# Shaping a minibinder against a Paracoccaceae transglycosylase

## The starting interface

Our target is a transglycosylase from Paracoccaceae: MKTWFALAALAVLTACGGGGDDHVQVERLYPGETVEMRLLIEDAADELDIPEALLHRVIQRESDYRANARNGPYYGLMQILPQTARTMGFRGEPRELLDPRVNLRYAGRYLRGAWLVADGDMDDAVMHYARGYYYTARDRCMLVETGLAQREVNRRCR

We begin with this 90-residue minibinder: MSRDQLHYQLMEMGRRDLWSMLSELAQWLERRGSPNAAKARALLDQELRVFADAGDEEGVEAFWGNLRDFIRNLSDEQFAKLQELYEKHA

A model of the two together, with the target as the first chain:
Amino acid sequence: MKTWFALAALAVLTACGGGGDDHVQVERLYPGETVEMRLLIEDAADELDIPEALLHRVIQRESDYRANARNGPYYGLMQILPQTARTMGFRGEPRELLDPRVNLRYAGRYLRGAWLVADGDMDDAVMHYARGYYYTARDRCMLVETGLAQREVNRRCR
Amino acid sequence: MSRDQLHYQLMEMGRRDLWSMLSELAQWLERRGSPNAAKARALLDQELRVFADAGDEEGVEAFWGNLRDFIRNLSDEQFAKLQELYEKHA
Repeated sequence: MKTWFALAALAVLTACGGGGDDHVQVERLYPGETVEMRLLIEDAADELDIPEALLHRVIQRESDYRANARNGPYYGLMQILPQTARTMGFRGEPRELLDPRVNLRYAGRYLRGAWLVADGDMDDAVMHYARGYYYTARDRCMLVETGLAQREVNRRCR
Repeated sequence: MSRDQLHYQLMEMGRRDLWSMLSELAQWLERRGSPNAAKARALLDQELRVFADAGDEEGVEAFWGNLRDFIRNLSDEQFAKLQELYEKHA
């Protein structure tokens, strides 16, 4: 468990290069996050159409920004099961999920489903990602929308 | 808290947290030579299969039933250890 220190110490991590606003991004990095990782997360949030803050909360809970994290059968930045990634369209080998770009793409799709089920509630989205949301999606006629099934199970949804 | 109450609390855990807690319990049971260690390992294997396949509703129900039976059949010492691990991982 790592606490975020928003003190001037992070400001000392000032820019080594190219972009004028890199200095500002470095000052707001979370403990364990790099500038490169932040850019990946920003791109993923944009592609997935989910709040960047939601991605940060899940990544912090799951790996503390460690792209190579393993906890038993759980892989990478967002600690996804390989089969869950396959449900989201992943077709590679499980070890590829240790690449943060791959992990953000497929675990990110799962998180977007949790976000949709949560209907704009950040705390609910985090818990849906952690607990799974199949039954909630089924009951709300959202299995197709979240990518968990090709057809709705409940007759009422059709 | 009762065994059934703890079972309901475990159903509310994140799946990775649940896996980690049960894995730690299995290791503790193994060090003590308990026959319940094998049952804990079987639950870990079952959990991965049923929650990896989002559409296996019958398998998920069977897993929760098996977990409930496992908790009911723990010794009082083993149950106290499970409660300790739950507080650590919850």

Everything you'll hear about structures and outcomes comes from computed models of the interface, with nothing measured.

Helix 2 of the binder makes much of the contact. Its R15 holds the target's backbone at A130 and R131, R16 and D17 form salt bridges with the target's E62 and R61, and W19 lies against the target's G72, P73 and Y74. On helix 3, L48 also meets that proline, while E57 on helix 4 reaches the target's Y134, Y135 and R138.

Each round makes substitutions in the parent sequence, meaning the best binder so far, and is judged against it.

## Around the binding face

Our first round tries E47→W on helix 3 and A52→F in the following loop. E47 only grazes the target's Y74, and A52 rests against its Q83. With these introduced, predicted affinity falls. W47 still only grazes Y74, and F52 leaves Q83 to brush the target's Y134. The binder's F51 picks up Q83 and its D53 reaches the target's Y110, but the new rings find little to do. We keep the parent.

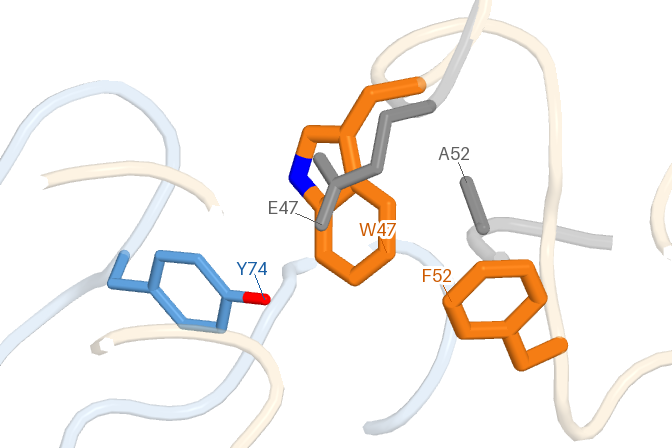
A52→F and E47→W with the target's Y74, the old binder laid onto the new pose; in close-ups, old side chains are gray, new ones orange and target residues blue. These views use one predicted model apiece and draw its polar contacts as dashes; the text counts only contacts that most of the models share.

Next come G14→Q, in the loop before helix 2, and R15→D. G14 skims the target's R61, A130 and R131, and R15 hydrogen-bonds to the latter two. The pair likely disfavors complex formation strongly. The model can't place this binder reliably, so we have no new contacts to read. Glutamine may crowd the turn, or a short acid may fail to replace arginine's reach.

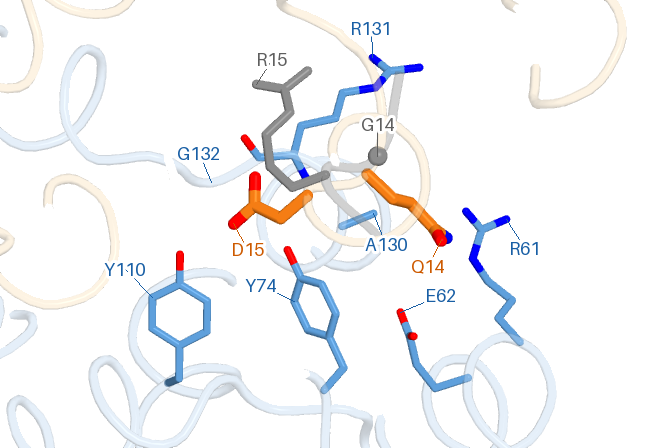
R15→D and G14→Q near the target's R61, A130 and R131.

Now take A40→V on helix 3, away from the target, and V60→E on helix 4, where valine leans on the target's Y135. These substitutions leave predicted binding about as it is. V40 stays out of contact, while E60 keeps the packing and adds a hydrogen bond to Y135. That bond may only repay the cost of taking a charge out of water. The parent stays.

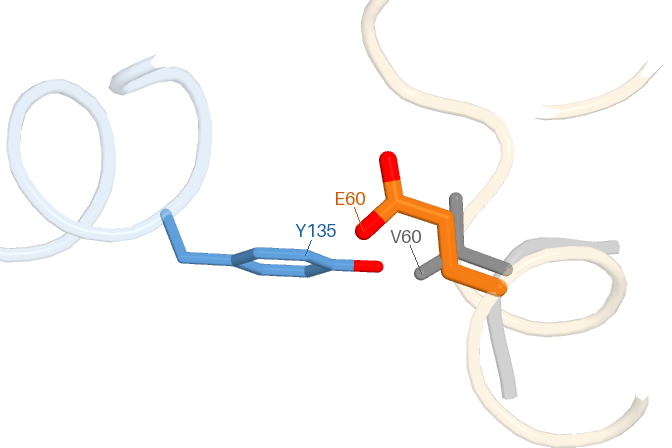
V60→E beside the target's Y135.

Back at the turn, we pair G14→E with W19→H, replacing the glycine and the tryptophan that covers the target's G72 to Y74. Predicted binding worsens sharply, with no trustworthy pose. Histidine offers a smaller, more polar surface, which could explain it. But both heavy losses so far involve G14, so we can't pin this on W19.

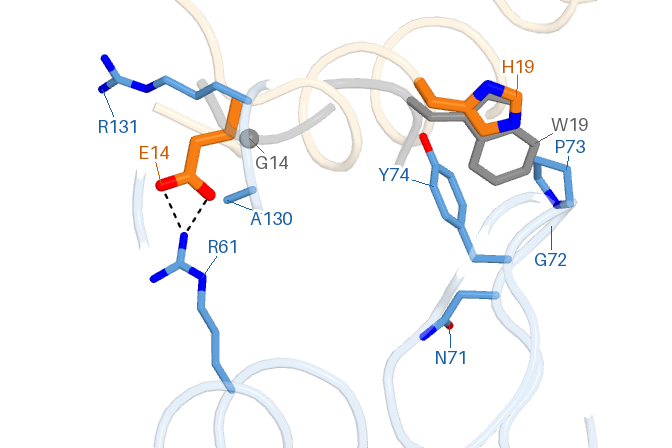
W19→H and G14→E with the target's G72, P73, Y74 and R131.

E12→W and S20→G come next. E12, on helix 1, forms a salt bridge with the target's R131, and S20, on helix 2, hydrogen-bonds to its N71. When you put these in, computed affinity holds. W12 keeps the packing and backbone hydrogen bond to R131 without the salt bridge, while the binder loses N71 at both positions 20 and 16. Those polar contacts seem dispensable, but the parent is unchanged.

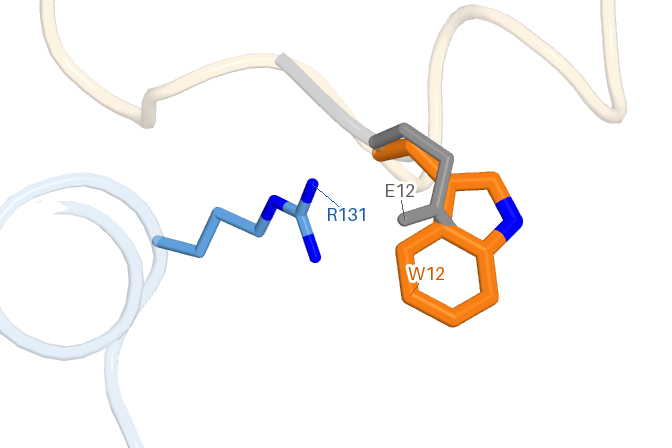
E12→W against the target's R131.

## Helices 3 and 4

This round combines E12→N, at that same salt bridge, with L48→Y, where leucine sits on the target's P73. The binder ends up binding better in the prediction. N12 retains only the backbone hydrogen bond, and Y48 spans the target's P73 and L81. The binder's loop also engages, with A52's backbone bonding to the target's T84 and D53 to its Y110. A better-seated loop may be the gain, though we can't credit either substitution alone. Both go forward.

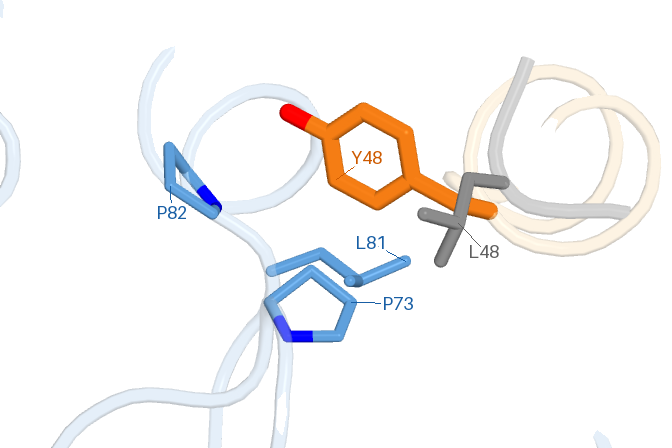
L48→Y with the target's P73, L81 and P82.

We move to D56→W and E57→W, at the entrance to helix 4. D56 grazes the target's Y135, while E57 hydrogen-bonds to its Y134 and pairs with its R138. With both tryptophans introduced, predicted affinity falls. W56 remains peripheral, W57 holds only Y135, and the binder's D53 lets go of the target's Y110 and G132. New packing between the binder's A54 and that Y134 apparently can't replace the lost polar contacts.

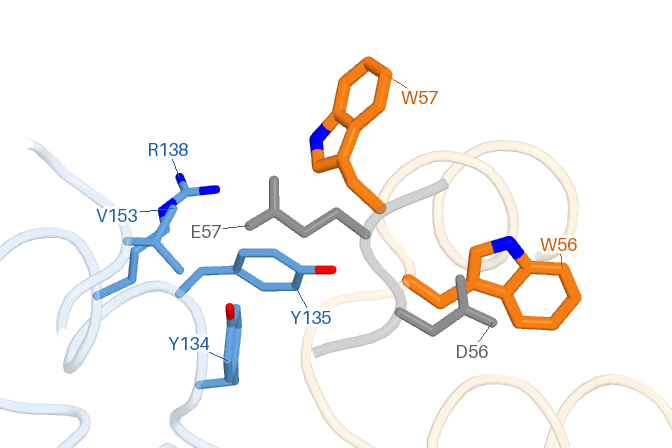
E57→W and D56→W near the target's Y134, Y135 and R138.

Then we try M11→Q, which has no lasting target contact, and Y48→A, removing the ring from the target's P73 and L81. Together they likely favor complex formation. Q11 is also out of contact, and A48 touches only P73. So the tyrosine's extra packing isn't required. A small residue may let the helix settle, or Q11 may act indirectly; the contacts don't decide it. This becomes the parent sequence, carrying Q11, N12 and A48.

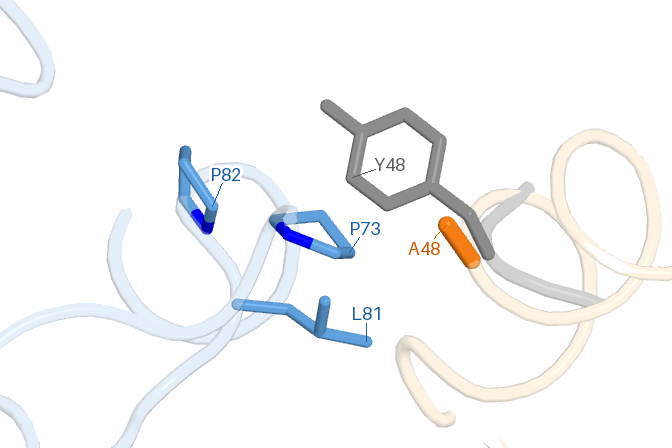
Y48→A with the target's P73, L81 and P82.

## The target's Y74 and the binder's D53 loop

Consider R15→K and E47→M. In this parent, both R15's backbone and E47 hydrogen-bond to the target's Y74. The two substitutions leave modelled binding about where it is. Both bonds to Y74 disappear, but K15 preserves the hold on the target's A130 and R131. Another long, positive side chain seems able to do that job. We stay with the parent.

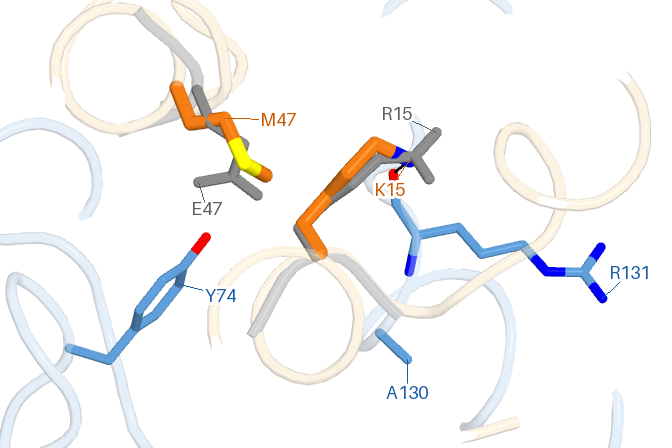
R15→K and E47→M with the target's Y74, A130 and R131.

Next are W19→L and D53→Y. W19 covers the target's N71 through Y74. D53 now hydrogen-bonds to the target's Y110 and to its backbone at Y133 and Y134. Predicted binding worsens greatly, and no dependable pose emerges. Leucine lacks tryptophan's broad face, and tyrosine may be too large for the aspartate's niche. Either could be responsible.

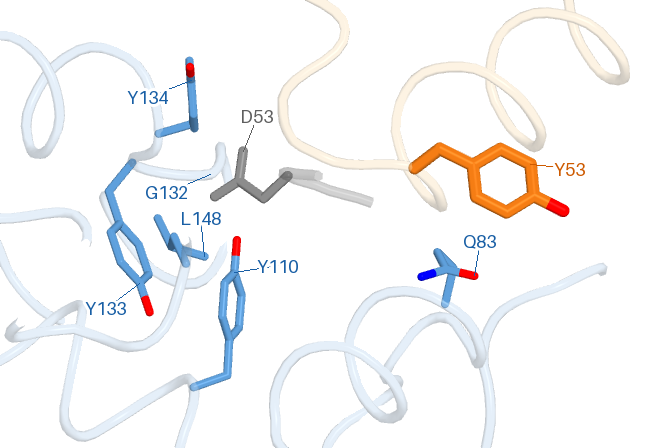
D53→Y laid onto the earlier design's pose, with the target's Y110, G132, Y133 and Y134.

Now we try E47→K, at the bond to the target's Y74, and E61→Q on the binder's helix 4, which is out of contact. When you put these in, computed affinity drops steeply. Neither new residue holds the target, and R15 loses Y74 too. Yet losing those bonds was harmless with M47, so the contacts don't explain this. The added net positive charge may sit poorly against the target's arginines.

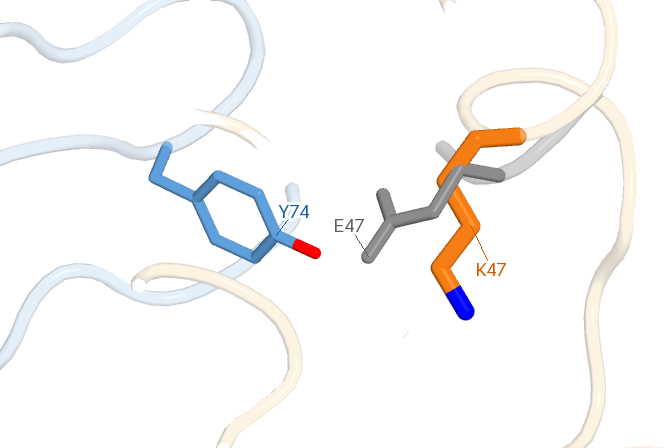
E47→K near the target's Y74.

We follow with E47→Y, again facing the target's Y74, and A52→W, where alanine meets its Q83 and T84. The binder ends up binding far worse in the model. Y47 bonds to and packs against Y74, and W52 keeps Q83. However, the hydrogen bond to T84 goes, as do those from the binder's R15 to Y74 and from its E57 to the target's Y134. As with phenylalanine, a large ring at 52 may unseat the loop.

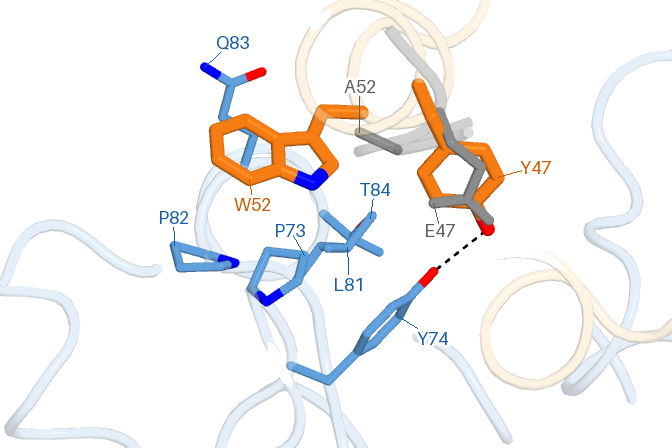
A52→W and E47→Y with the target's Y74, Q83 and T84.

E47→Y appears again, this time with D53→P, replacing the aspartate bonded to the target's Y110, Y133 and Y134. With these introduced, predicted affinity falls a long way. Y47 again engages the target's Y74, but P53 touches only its Q83. The binder's R15 loses hydrogen bonds, and A48 leaves the target's P73. Proline can't reproduce aspartate's bonding, though Y47, present in both of these losses, may share the blame.

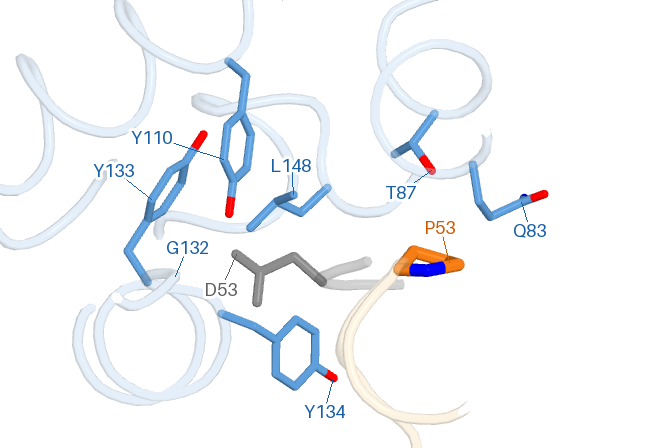
D53→P with the target's Q83, Y110, Y133 and Y134.

Take D53→L with E57→W, changing the acids that both hydrogen-bond to the target's Y134. The combination likely disfavors complex formation. L53 rests on the target's Q83 and W57 on its Y135, while the binder's A54 meets Y134. Leucine is roughly aspartate's shape, which suggests this patch needs polar partners as well as a fit.

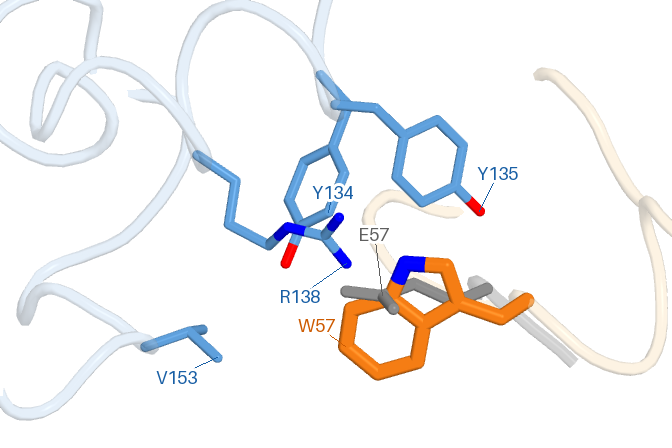
E57→W with the target's Y134, Y135 and R138.

## The R131 contact and the loop after helix 3

Here we try N12→E and A52→P. N12 bonds to the target's R131 through its backbone, and A52 meets the target's Q83 and T84. These substitutions leave predicted binding essentially as it is. E12 regains the salt bridge, while P52 keeps alanine's contacts and adds the target's L81. A compact residue appears to suit the loop, but with no gain we keep the parent.

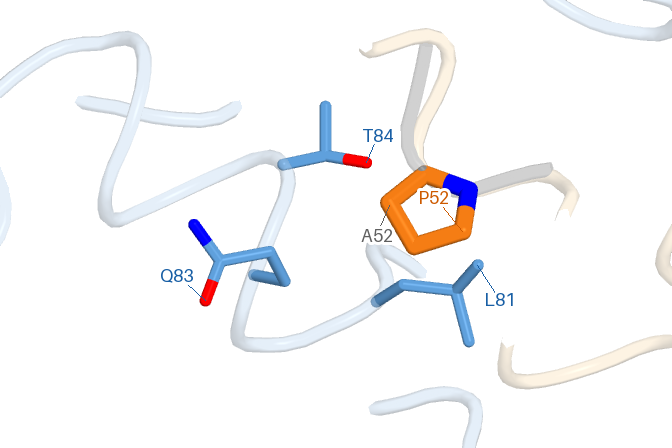
A52→P with the target's L81, Q83 and T84.

Next, R15→K, at the target's A130 and R131, joins F51→I on helix 3, where phenylalanine brushes the target's L81 and T84. Computed binding worsens. I51 makes no lasting contact, and K15 keeps A130 and its packing on R131 but loses hydrogen bonds to R131 and the target's Y74. Since lysine was tolerated earlier, suspicion leans toward I51, which may support the neighboring loop less well.

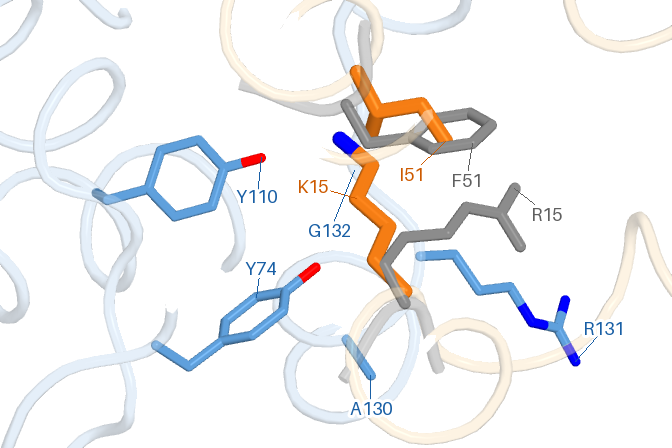
R15→K and F51→I with the target's Y74, A130 and R131.

Now come D17→W, removing helix 2's salt bridge to the target's R61, and D53→I, at the aspartate bonded to its Y110 and nearby backbone. When you put these in, predicted affinity falls. W17 packs on R61, and the binder's R16 gains a bond to the target's E62 backbone. But I53 holds nothing, and the binder's E57 loses its bond to the target's Y134. Either missing acid could account for the decline.

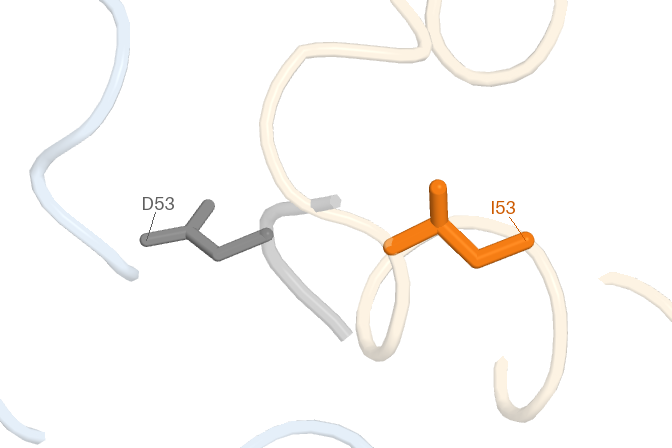
D53→I, with the old binder laid onto the new pose and no target residue close enough to draw.

We also try N12→I and E47→H, whose current residues hydrogen-bond to the target's R131 and Y74, respectively. The binder ends up binding about as well as before in the model. I12 keeps the backbone bond, which plausibly explains this position's tolerance. H47 bonds to and packs on Y74, while the binder's R15 loses that tyrosine. The parent stands.

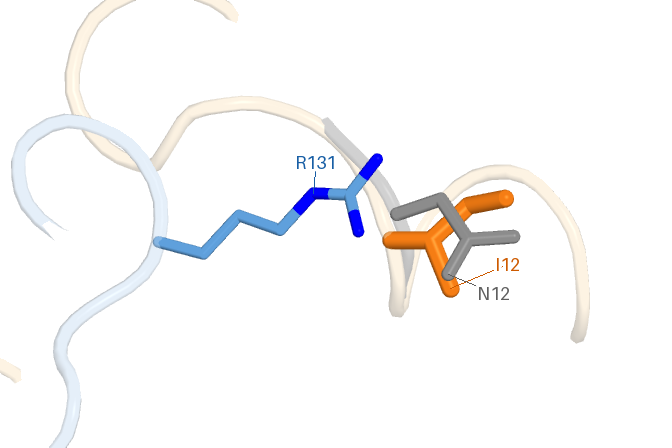
N12→I beside the target's R131.

## The whole interface

The best design overall comes from round eight: MSRDQLHYQLQNMGRRDLWSMLSELAQWLERRGSPNAAKARALLDQEARVFADAGDEEGVEAFWGNLRDFIRNLSDEQFAKLQELYEKHA

It differs from the start by M11→Q, E12→N and L48→A. Its predicted binding is far better, and its modelled interface is confident.

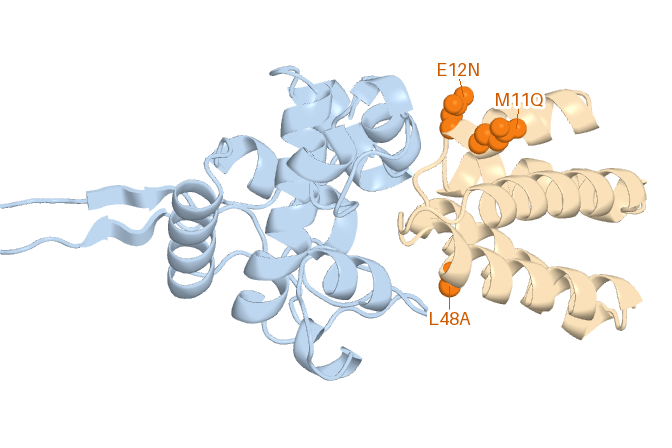
The final complex, with the target pale blue, the binder pale orange and the side chains that differ from the start as orange spheres.

So what does this target want? Because substitutions came in pairs, these are inferences about what the predictions favor.

Around helix 2, they favor keeping G14, a long positive residue at 15 for the target's A130 and R131, and tryptophan at 19 over its N71 to Y74. D17 pairs with the target's R61, and R16, never varied, pairs with its E62.

Further along, they favor alanine at 48 against the target's P73, phenylalanine at 51, and a compact alanine or proline at 52. Keep D53 for the target's Y110 and the backbone of Y133 and Y134, and E57 for its Y134 and R138. Every variant replacing either acid loses predicted affinity.

Position 12 accepts varied side chains, and 47 tolerates methionine or histidine. Avoid large rings at 52, hydrophobic replacements at 53 and 57, and lysine at 47 combined with loss of the binder's E61, and be wary of tyrosine or tryptophan at 47. Across these models, preserving the well-placed polar contacts serves the binder better than adding bulk.